# Substitutions in a minibinder against XdhC

The target is the xanthine dehydrogenase accessory protein XdhC from Gammaproteobacteria.

Target sequence: MSAADAAVTGFSGASDARTSILGALRTQGCGRFRARPMTSWQTAIATCHQAAEGFVVVTLLQAKGSTPRDGGSKIVVTQTKTFDSIGGGGLEHLVITRARDLLAQGVPVQCVEHFPLAGKANQCCGGSVSALFETFPESKRSVVVFGAGHVGKAVVQVLSECDARIDWVDARAEQFPEVIPGNVQRLVLDQPEMLIETLRGDAIVLILTHDHALDYRLLRRLLDETELSSIGMIGSQTKSNRFRARLRRDGIPEEEDARWRCPVGLPEVGGKLPMEVAISIAAEVLSQSLPLDGGEMVGASWKSVQAVLGKP

Starting minibinder: MSDVTLYYATLNNGITYLVQVPTSEGLPTFEEAVEKVREMNPSVTEEDVEEVRLRARDGRPVPGVVLPRR

The two are predicted to dock like this:
């Protein structure tokens, strides 16, 4: 079987079955309930926004040979998931693939594209649909919080209300609150230092553990294995001085001390309650410049829309 | 260290375990990944795990690399 036959067999084997499969999944002899619940595009947009997650909204504008009702259907696409549907089958697959390609550009994009409608009861190459893609990139502020103690909990509470994605790391799953904001991911890892070589190059790291030995291991890995220069650590000036001395004994040059701060936070904020400490830390995090990436929202140009909609 | 690949093993309760697999061993099975989660939390069963997905170097999950269930 050729690759074309495999694609057509998969697509054509599913095309009338695509419509029937969606009907069967929704009204099947087993009931719609056997199908996984379909999150609506409205809910998906809200969820992705709250998670500071990148997503694409795809809207069908017009389908040749279809009723007007087919226009306006939406699917929401993230890096790994899809929500709602524009009818399933090969068209949906093409659209999802394209949405993810656009999302990977990392900047807001609006464009209209033309797609053939295989499997229609007309000439297979004669049917088509236009789709509007609107991308919403993930938050540019990546924060990694090591530690789920009292200060860690307060910091995550404050920062989760800001424009950020937060990876919250602790070796002990039971330390995490059961309910967390949508832009926080709880990560359990026995050796948290193993995460470090996989961090984004622009990550802001907060070391908020209660374990000075772990704090030092994390710091060493950050200094040895990354170029990150926004590393904050909870502690006293005494701890800071002790760590600096230890770094010298371990052969780390003094100029690397510019990459980390202990105590983390703004010294002007002198409170000792976990939330007061958290506000100080969050303010320092927010004061850090993000790289200018030219992420202005640029709507689809009139010419590009006209060119797509004018195609047969 | 550079020879280790990380996977996200996300439980039904939303907590994610980071599973380490030597890169030279290729993709683990779903069951192997769950067994590594059990090293961190012995009470976890396969039914508790919603998904195991490859972690990209920049921390993002990679589309299409989800370990199939048995």
């Amino acid at each position: 079987m050729s690759a074309a036959d495999a694609a057509v067999t998969g697509f054509s084997g599913a095309s009338d079955a695509r419509t029937s499969i969606l009907g069967a999944l929704r009204t099947q002899g087993c009931g719609r309930f056997r199908a996984r619940p379909m999150t609506s595009w409205q809910t998906a947009i809200a969820t992705c926004h709250q998670a500071a997650e990148g997503f694409v909204v795809v809207t069908l504008l017009q389908a040749k040979g279809s009723t007007p009702r087919d226009g306006g259907s939406k699917i929401v696409v993230t890096q790994t998931k899809t929500f709602d549907s524009i009818g399933g089958g090969g068209l949906e697959h093409l659209v999802i693939t394209r949405a993810r390609d656009l999302l990977a550009q990392g900047v807001p994009v609006q464009c209209v594209e033309h797609f053939p409608l295989a499997g229609k009861a007309n000439q297979c190459c004669g049917g088509s649909v236009s789709a509007l893609f609107e991308t919403f990139p993930e938050s540019k502020r990546s924060v990694v919080v090591f530690g789920a103690g009292h200060v860690g909990k307060a910091v995550v509470q404050v920062l989760s209300e800001c424009d950020a994605r937060i990876d919250w790391v602790d070796a002990r799953a039971e330390q995490f609150p059961e309910v967390i904001p949508g832009n926080v991911q709880r990560l359990v890892l026995d050796q948290p230092e193993m995460l470090i070589e996989t961090l984004r190059g622009d990550a802001i790291v907060l070391i908020l553990t209660h374990d000075h030995a772990l704090d030092y291991r994390l710091l060493r890995r950050l200094l040895d294995e990354t170029e990150l220069s926004s590393i904050g650590m909870i502690g006293s000036q005494t701890k800071s001085n002790r760590f600096r001395a230890r770094l010298r004994r371990d052969g780390i040059p003094e100029e690397e001390d510019a990459r980390w701060r202990c105590p983390v936070g703004l010294p002007e904020v002198g409170g000792k309650l976990p939330m007061e400490v958290a506000i100080s830390i969050a303010a320092e995090v927010l004061s850090q410049s993000l790289p200018l990436d030219g992420g202005e929202m640029v709507g689809a140009s009139w010419k590009s829309v006209q060119a797509v909609l004018g195609k047969p | 260290m550079s020879d280790v690949t990380l996977y996200y093993a996300t439980l039904n309760n939303g907590i994610t375990y980071l599973v380490q697999v030597p890169t030279s061993e290729g993709l683990p099975t779903f069951e192997e990944a769950v067994e590594k989660v059990r090293e961190m939390n012995p009470s976890v069963t396969e039914e508790d795990v919603e998904e195991v997905r490859l972690r990209a170097r920049d921390g993002r999950p990679v589309p299409g690399v989800v370990l199939p269930r048995r």

All structures and binding outcomes described here are computational predictions, and none has been measured.

## I15P and R57I

Introducing I15P and R57I into the starting design, the initial template, sharply decreases predicted affinity. In the template, Ile15 of the binder's second strand lies against target Arg186, while loop residue Arg57 only grazes target residues 197–199. The variant cannot be placed reliably. Proline lacks an amide hydrogen and may distort the strand, although its effect is not isolated.

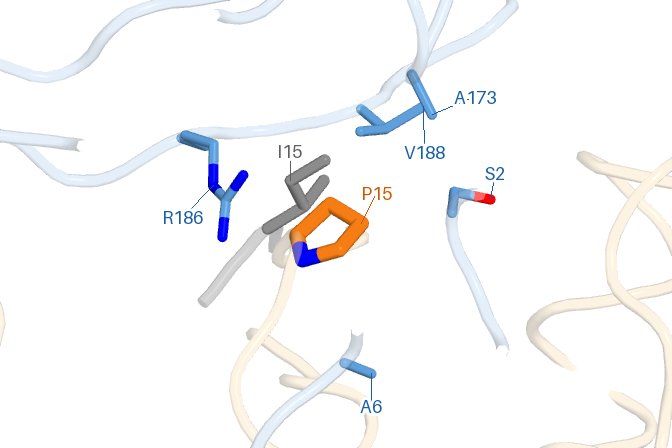
I15P near target Arg186 and Val188, with the old side chain in gray, the new one in orange and target residues in blue. Only one of the repeated predictions is pictured each time, with dashes for its possible hydrogen bonds; some don't hold up in repeat predictions, and the text doesn't count them.

## S2R and E39Y

Predicted affinity decreases with S2R and E39Y. Binder loop position 2 stays marginally in touch with target Glu197, so the added positive charge yields no salt bridge. In the binder's first helix, Tyr39 gives up the glutamate's faint contact with target Asp190. Packing against target Gln79 and Thr80 also disappears, which may contribute.

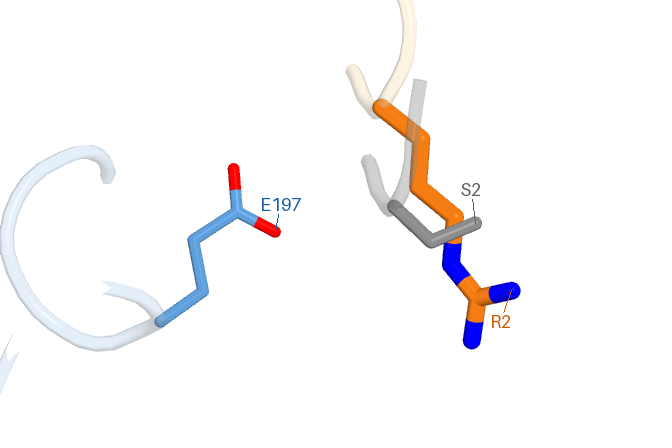
S2R beside target Glu197.

## T16V and L18V

Together, T16V and L18V increase predicted affinity, and this variant becomes the template. Both sit in the binder's second strand and keep their backbone hydrogen bonds, from position 16 to target Arg186 and Val188 and from position 18 to target Val188.

Val16 replaces a hydroxyl with a methyl group and packs against target Gln185 as well as Leu187. The shorter Val18 retains target Leu189 but loses Leu187. Valine favors strand geometry and may suit this largely nonpolar surface well enough to offset other losses, including the hydrogen bond from binder Arg55 to target Thr198.

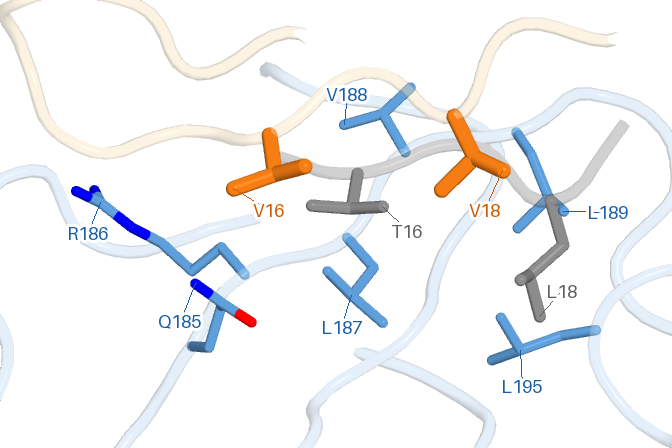
T16V and L18V with target residues Gln185 to Leu189 and Leu195.

## I15N and V16F

Combining I15N with V16F causes a large decrease in predicted affinity. The template's Ile15 rests on target Arg186 and its Val16 on target Gln185 and Leu187, but the variant has no dependable pose. Asparagine is a poorer strand former and phenylalanine is much bulkier, so either could disturb the pairing.

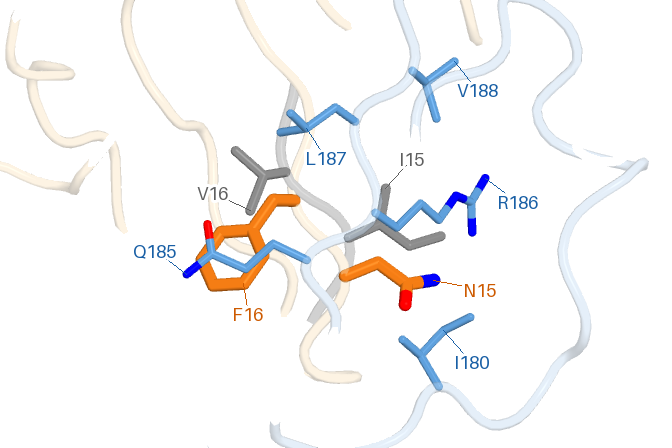
I15N and V16F with target Ile180 and Gln185 to Val188.

## V16S and R53V

The V16S and R53V variant has decreased predicted affinity. Binder Ser16 keeps the backbone pairing and hydrogen-bonds to target Gln185, but loses valine's packing against target Gln185 and Leu187. In the binder's third strand, Val53 loses arginine's contact with target Thr80, and the pose shifts. A polar bond may be poor compensation for nonpolar packing at position 16.

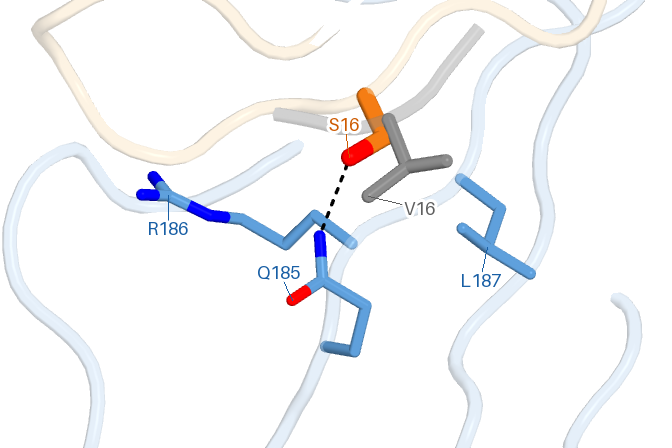
V16S beside target Gln185, Arg186 and Leu187.

## E47F and E51V

With E47F and E51V, predicted affinity decreases steeply. The template's Glu47, in a loop, has no persistent target contact, and its third-strand Glu51 only brushes target Lys81. No reliable pose emerges for the variant, and these sparse contacts do not explain the loss.

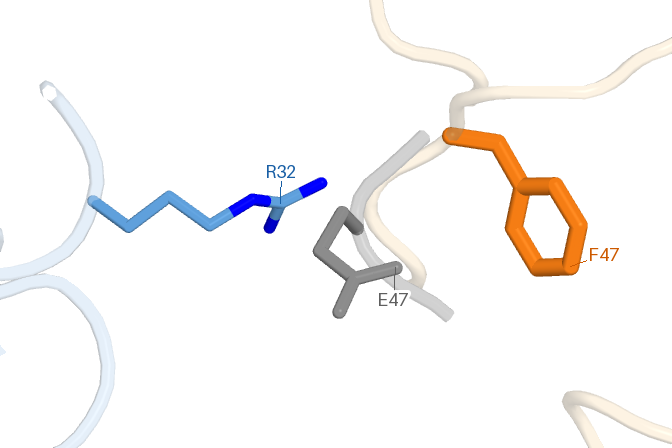
E47F near target Arg32, with the variant superimposed on the earlier design's pose.

## E50D and D58E

E50D and D58E leave predicted affinity essentially unchanged and are not retained. Both preserve charge at the interface margin. Third-strand Asp50 loses a faint contact with target Lys81, while loop residue Glu58 skims target residues 197–200. As the binder shifts, its Glu51 gains a salt bridge to target Lys81 and its Ser2 loses a hydrogen bond to target Glu197, changes that may cancel.

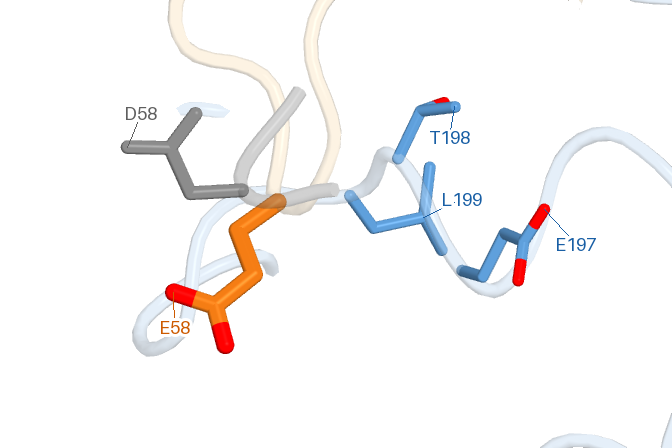
D58E near target Glu197, Thr198 and Leu199.

## Y17M and G64W

A large decrease in predicted affinity follows Y17M and G64W. Second-strand Met17 still contacts target Val188, whereas loop residue Trp64 finds no steady partner where glycine grazed target Phe11. The binder moves, losing hydrogen bonds to target Glu197 and Thr198 and a salt bridge to target Glu138. Removing either the aromatic ring or glycine's flexibility could be responsible.

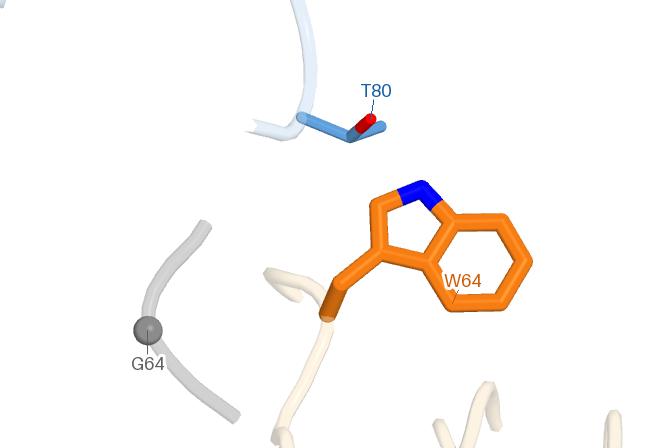
G64W near target Thr80, with the old binder superimposed on the new pose.

## I15V and R60E

Predicted affinity holds about level with I15V and R60E, so the template stays. Binder Val15 packs against target Arg186 as isoleucine does, suggesting that either β-branched residue serves. Reversing the charge at binder loop position 60 removes both a salt bridge to target Glu138 and a likely repulsion from target Arg200, which may balance. In the shifted pose, binder Arg55 replaces Gly59 in bonding to target Thr198.

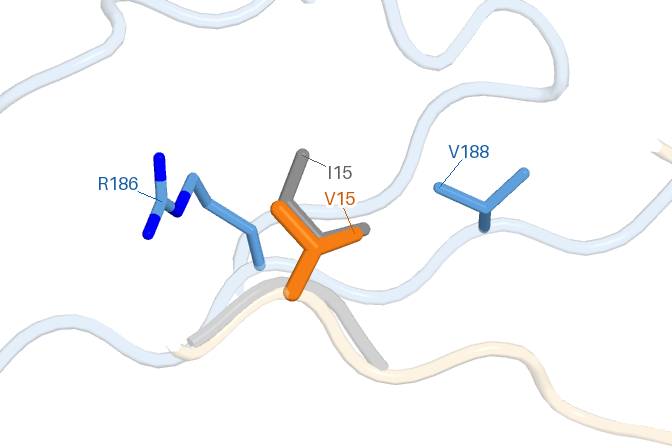
I15V beside target Arg186 and Val188, with the old binder overlaid on the new pose.

## Y17F and Q20E

The second-strand substitutions Y17F and Q20E decrease predicted affinity. Binder Phe17 keeps target Val188 and adds Ala173, and binder Glu20 still meets target Met194. However, the pose changes and binder Arg57 loses its salt bridge to target Glu197. The cost may come from the missing hydroxyl or from placing a charge against methionine.

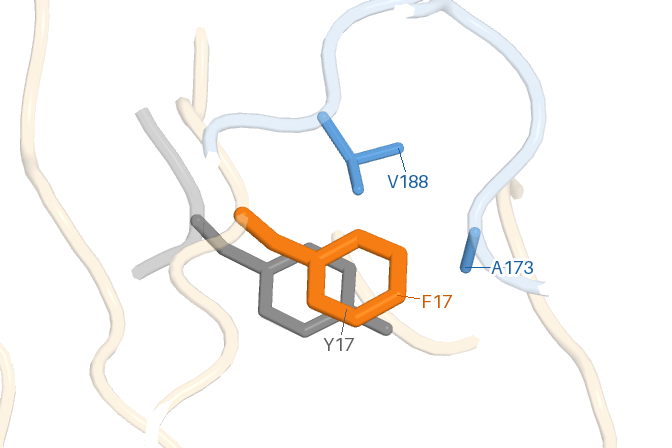
Y17F with target Ala173 and Val188.

## G14M and Q20L

Pairing G14M with Q20L greatly decreases predicted affinity. In the template's second strand, Gly14 lightly touches target Arg186 and Gln20 lies against target Met194. The variant's placement is too uncertain to assign contacts. Position 14 may lack room for a side chain, but Q20L could also contribute.

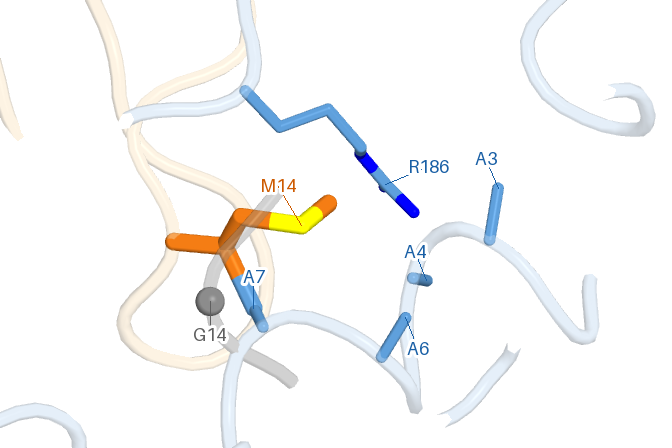
G14M near target Ala3, Ala4, Ala6, Ala7 and Arg186.

## V18L and G64Y

Predicted affinity decreases when V18L restores the original leucine alongside G64Y. Binder Leu18 keeps the backbone bond to target Val188 and the packing against Leu189, and binder Tyr64 reaches target Thr80. The binder nevertheless shifts and loses polar links to target Glu197 and Glu138, which the added packing apparently does not repay.

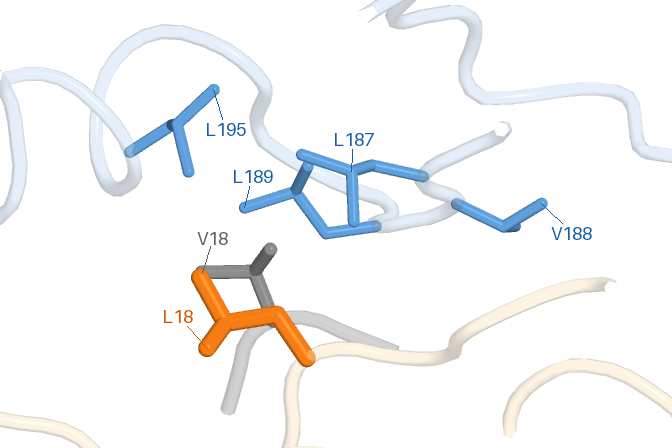
V18L with target Leu187, Val188, Leu189 and Leu195.

## V18L and P63K

V18L with P63K also decreases predicted affinity. Binder Leu18 again keeps valine's contacts, while loop residue Lys63 loses proline's slight contact with target Gln79 and Thr80. Among other changes in the altered pose, binder Tyr8 leaves target Leu187. Both reversions suggest that valine seats the strand better, although neither tests leucine alone.

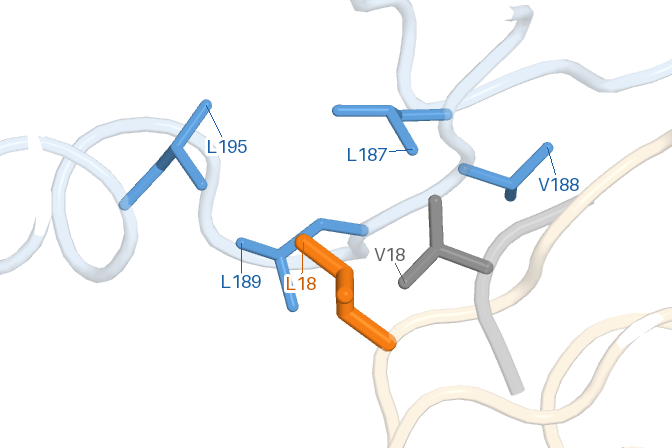
V18L beside target Leu187 to Leu189 and Leu195.

## V16F and R60L

For V16F with R60L, the decrease in predicted affinity is large. Binder Phe16 retains valine's partners, but the pose shifts, and binder Leu60 cannot form the salt bridge to target Glu138. Because the R60E variant loses that bridge without an overall penalty, bulk at position 16 is the likelier cause.

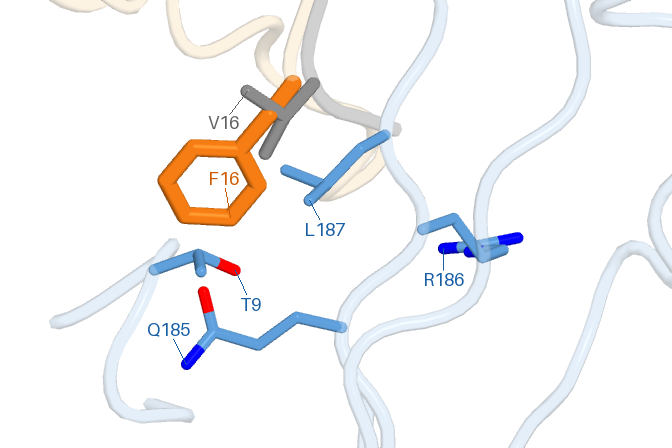
V16F with target Thr9, Gln185, Arg186 and Leu187.

## Y17W and V18W

Y17W and V18W sharply decrease predicted affinity. The template's Tyr17 and Val18 lie against target Val188 and Leu189, respectively, and the variant yields no trustworthy pose. Adjacent indole rings may be too large to let the backbones pair.

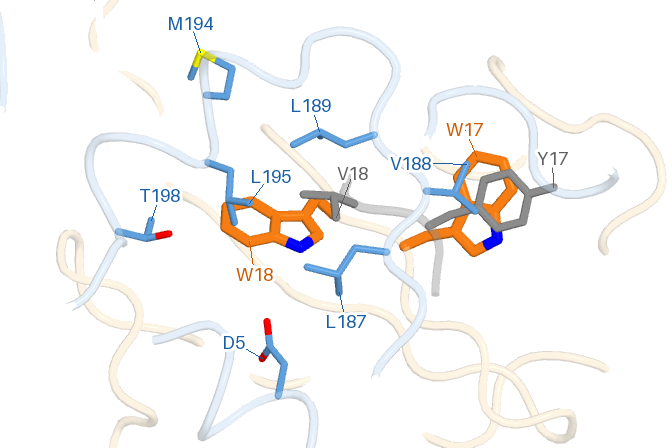
Y17W and V18W with target Leu187 to Leu189, Met194 and Leu195.

## R53W and P68R

Predicted affinity increases with R53W and P68R, and both are carried forward. Third-strand Trp53 trades arginine's packing against target Thr80 for a glancing contact with target Gln185, while binder loop position 68 has no steady partner before or after. In the shifted pose, binder Met40 gains packing against target Val188 and binder Arg60 is no longer near target Arg200. The benefit may therefore be indirect, and it cannot be assigned to either substitution.

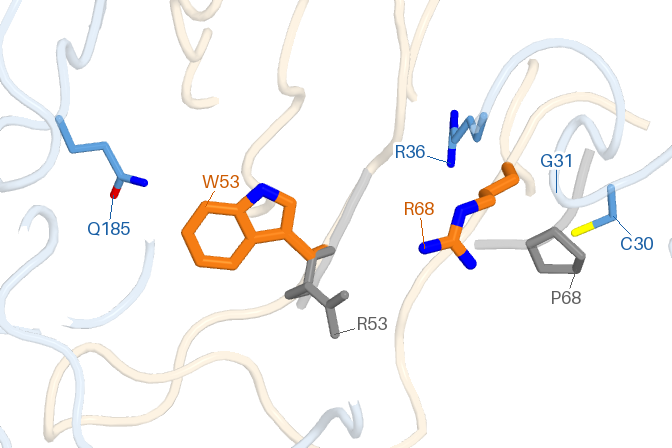
R53W and P68R with target Cys30, Gly31, Arg36 and Gln185, with the old binder overlaid on the new pose.

## The design carrying T16V, L18V, R53W and P68R

This design is the best overall, with a confidently modelled interface and a large increase in predicted affinity over the start.

Final sequence: MSDVTLYYATLNNGIVYVVQVPTSEGLPTFEEAVEKVREMNPSVTEEDVEEVWLRARDGRPVPGVVLRRR

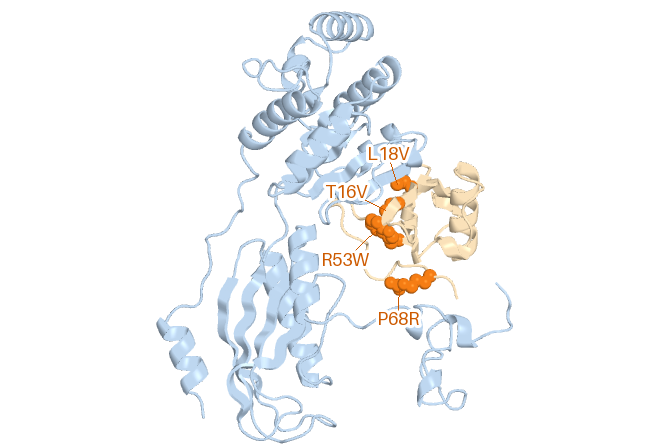
The final complex, with the target in pale blue, the binder in pale orange and side chains that differ from the start as orange spheres.

The predictions favor a binder strand that pairs with target residues 185–189 through the backbone of positions 16 and 18. Compact, nonpolar valines suit both, together covering target Gln185, Leu187 and Leu189. On the strand's other face, isoleucine or valine at 15 meets target Arg186, and tyrosine at 17 meets target Val188.

Around this core, the binder's hydrophobic Leu6, Tyr8 and Met40 extend the packing over target Leu187 to Asp190, Met194 and Leu195. Polar residues line the rim: binder Ser2 and Arg57 hydrogen-bond to target Glu197, binder Gln20 bonds to target Gln191, and binder Arg55 forms a salt bridge with target Asp167.

Although paired substitutions leave individual effects uncertain, the predictions favor keeping binder Gly14, Tyr17 and Gln20. They argue against proline or asparagine at 15, serine or phenylalanine at 16, leucine or tryptophan at 18, and large aromatic residues at 64.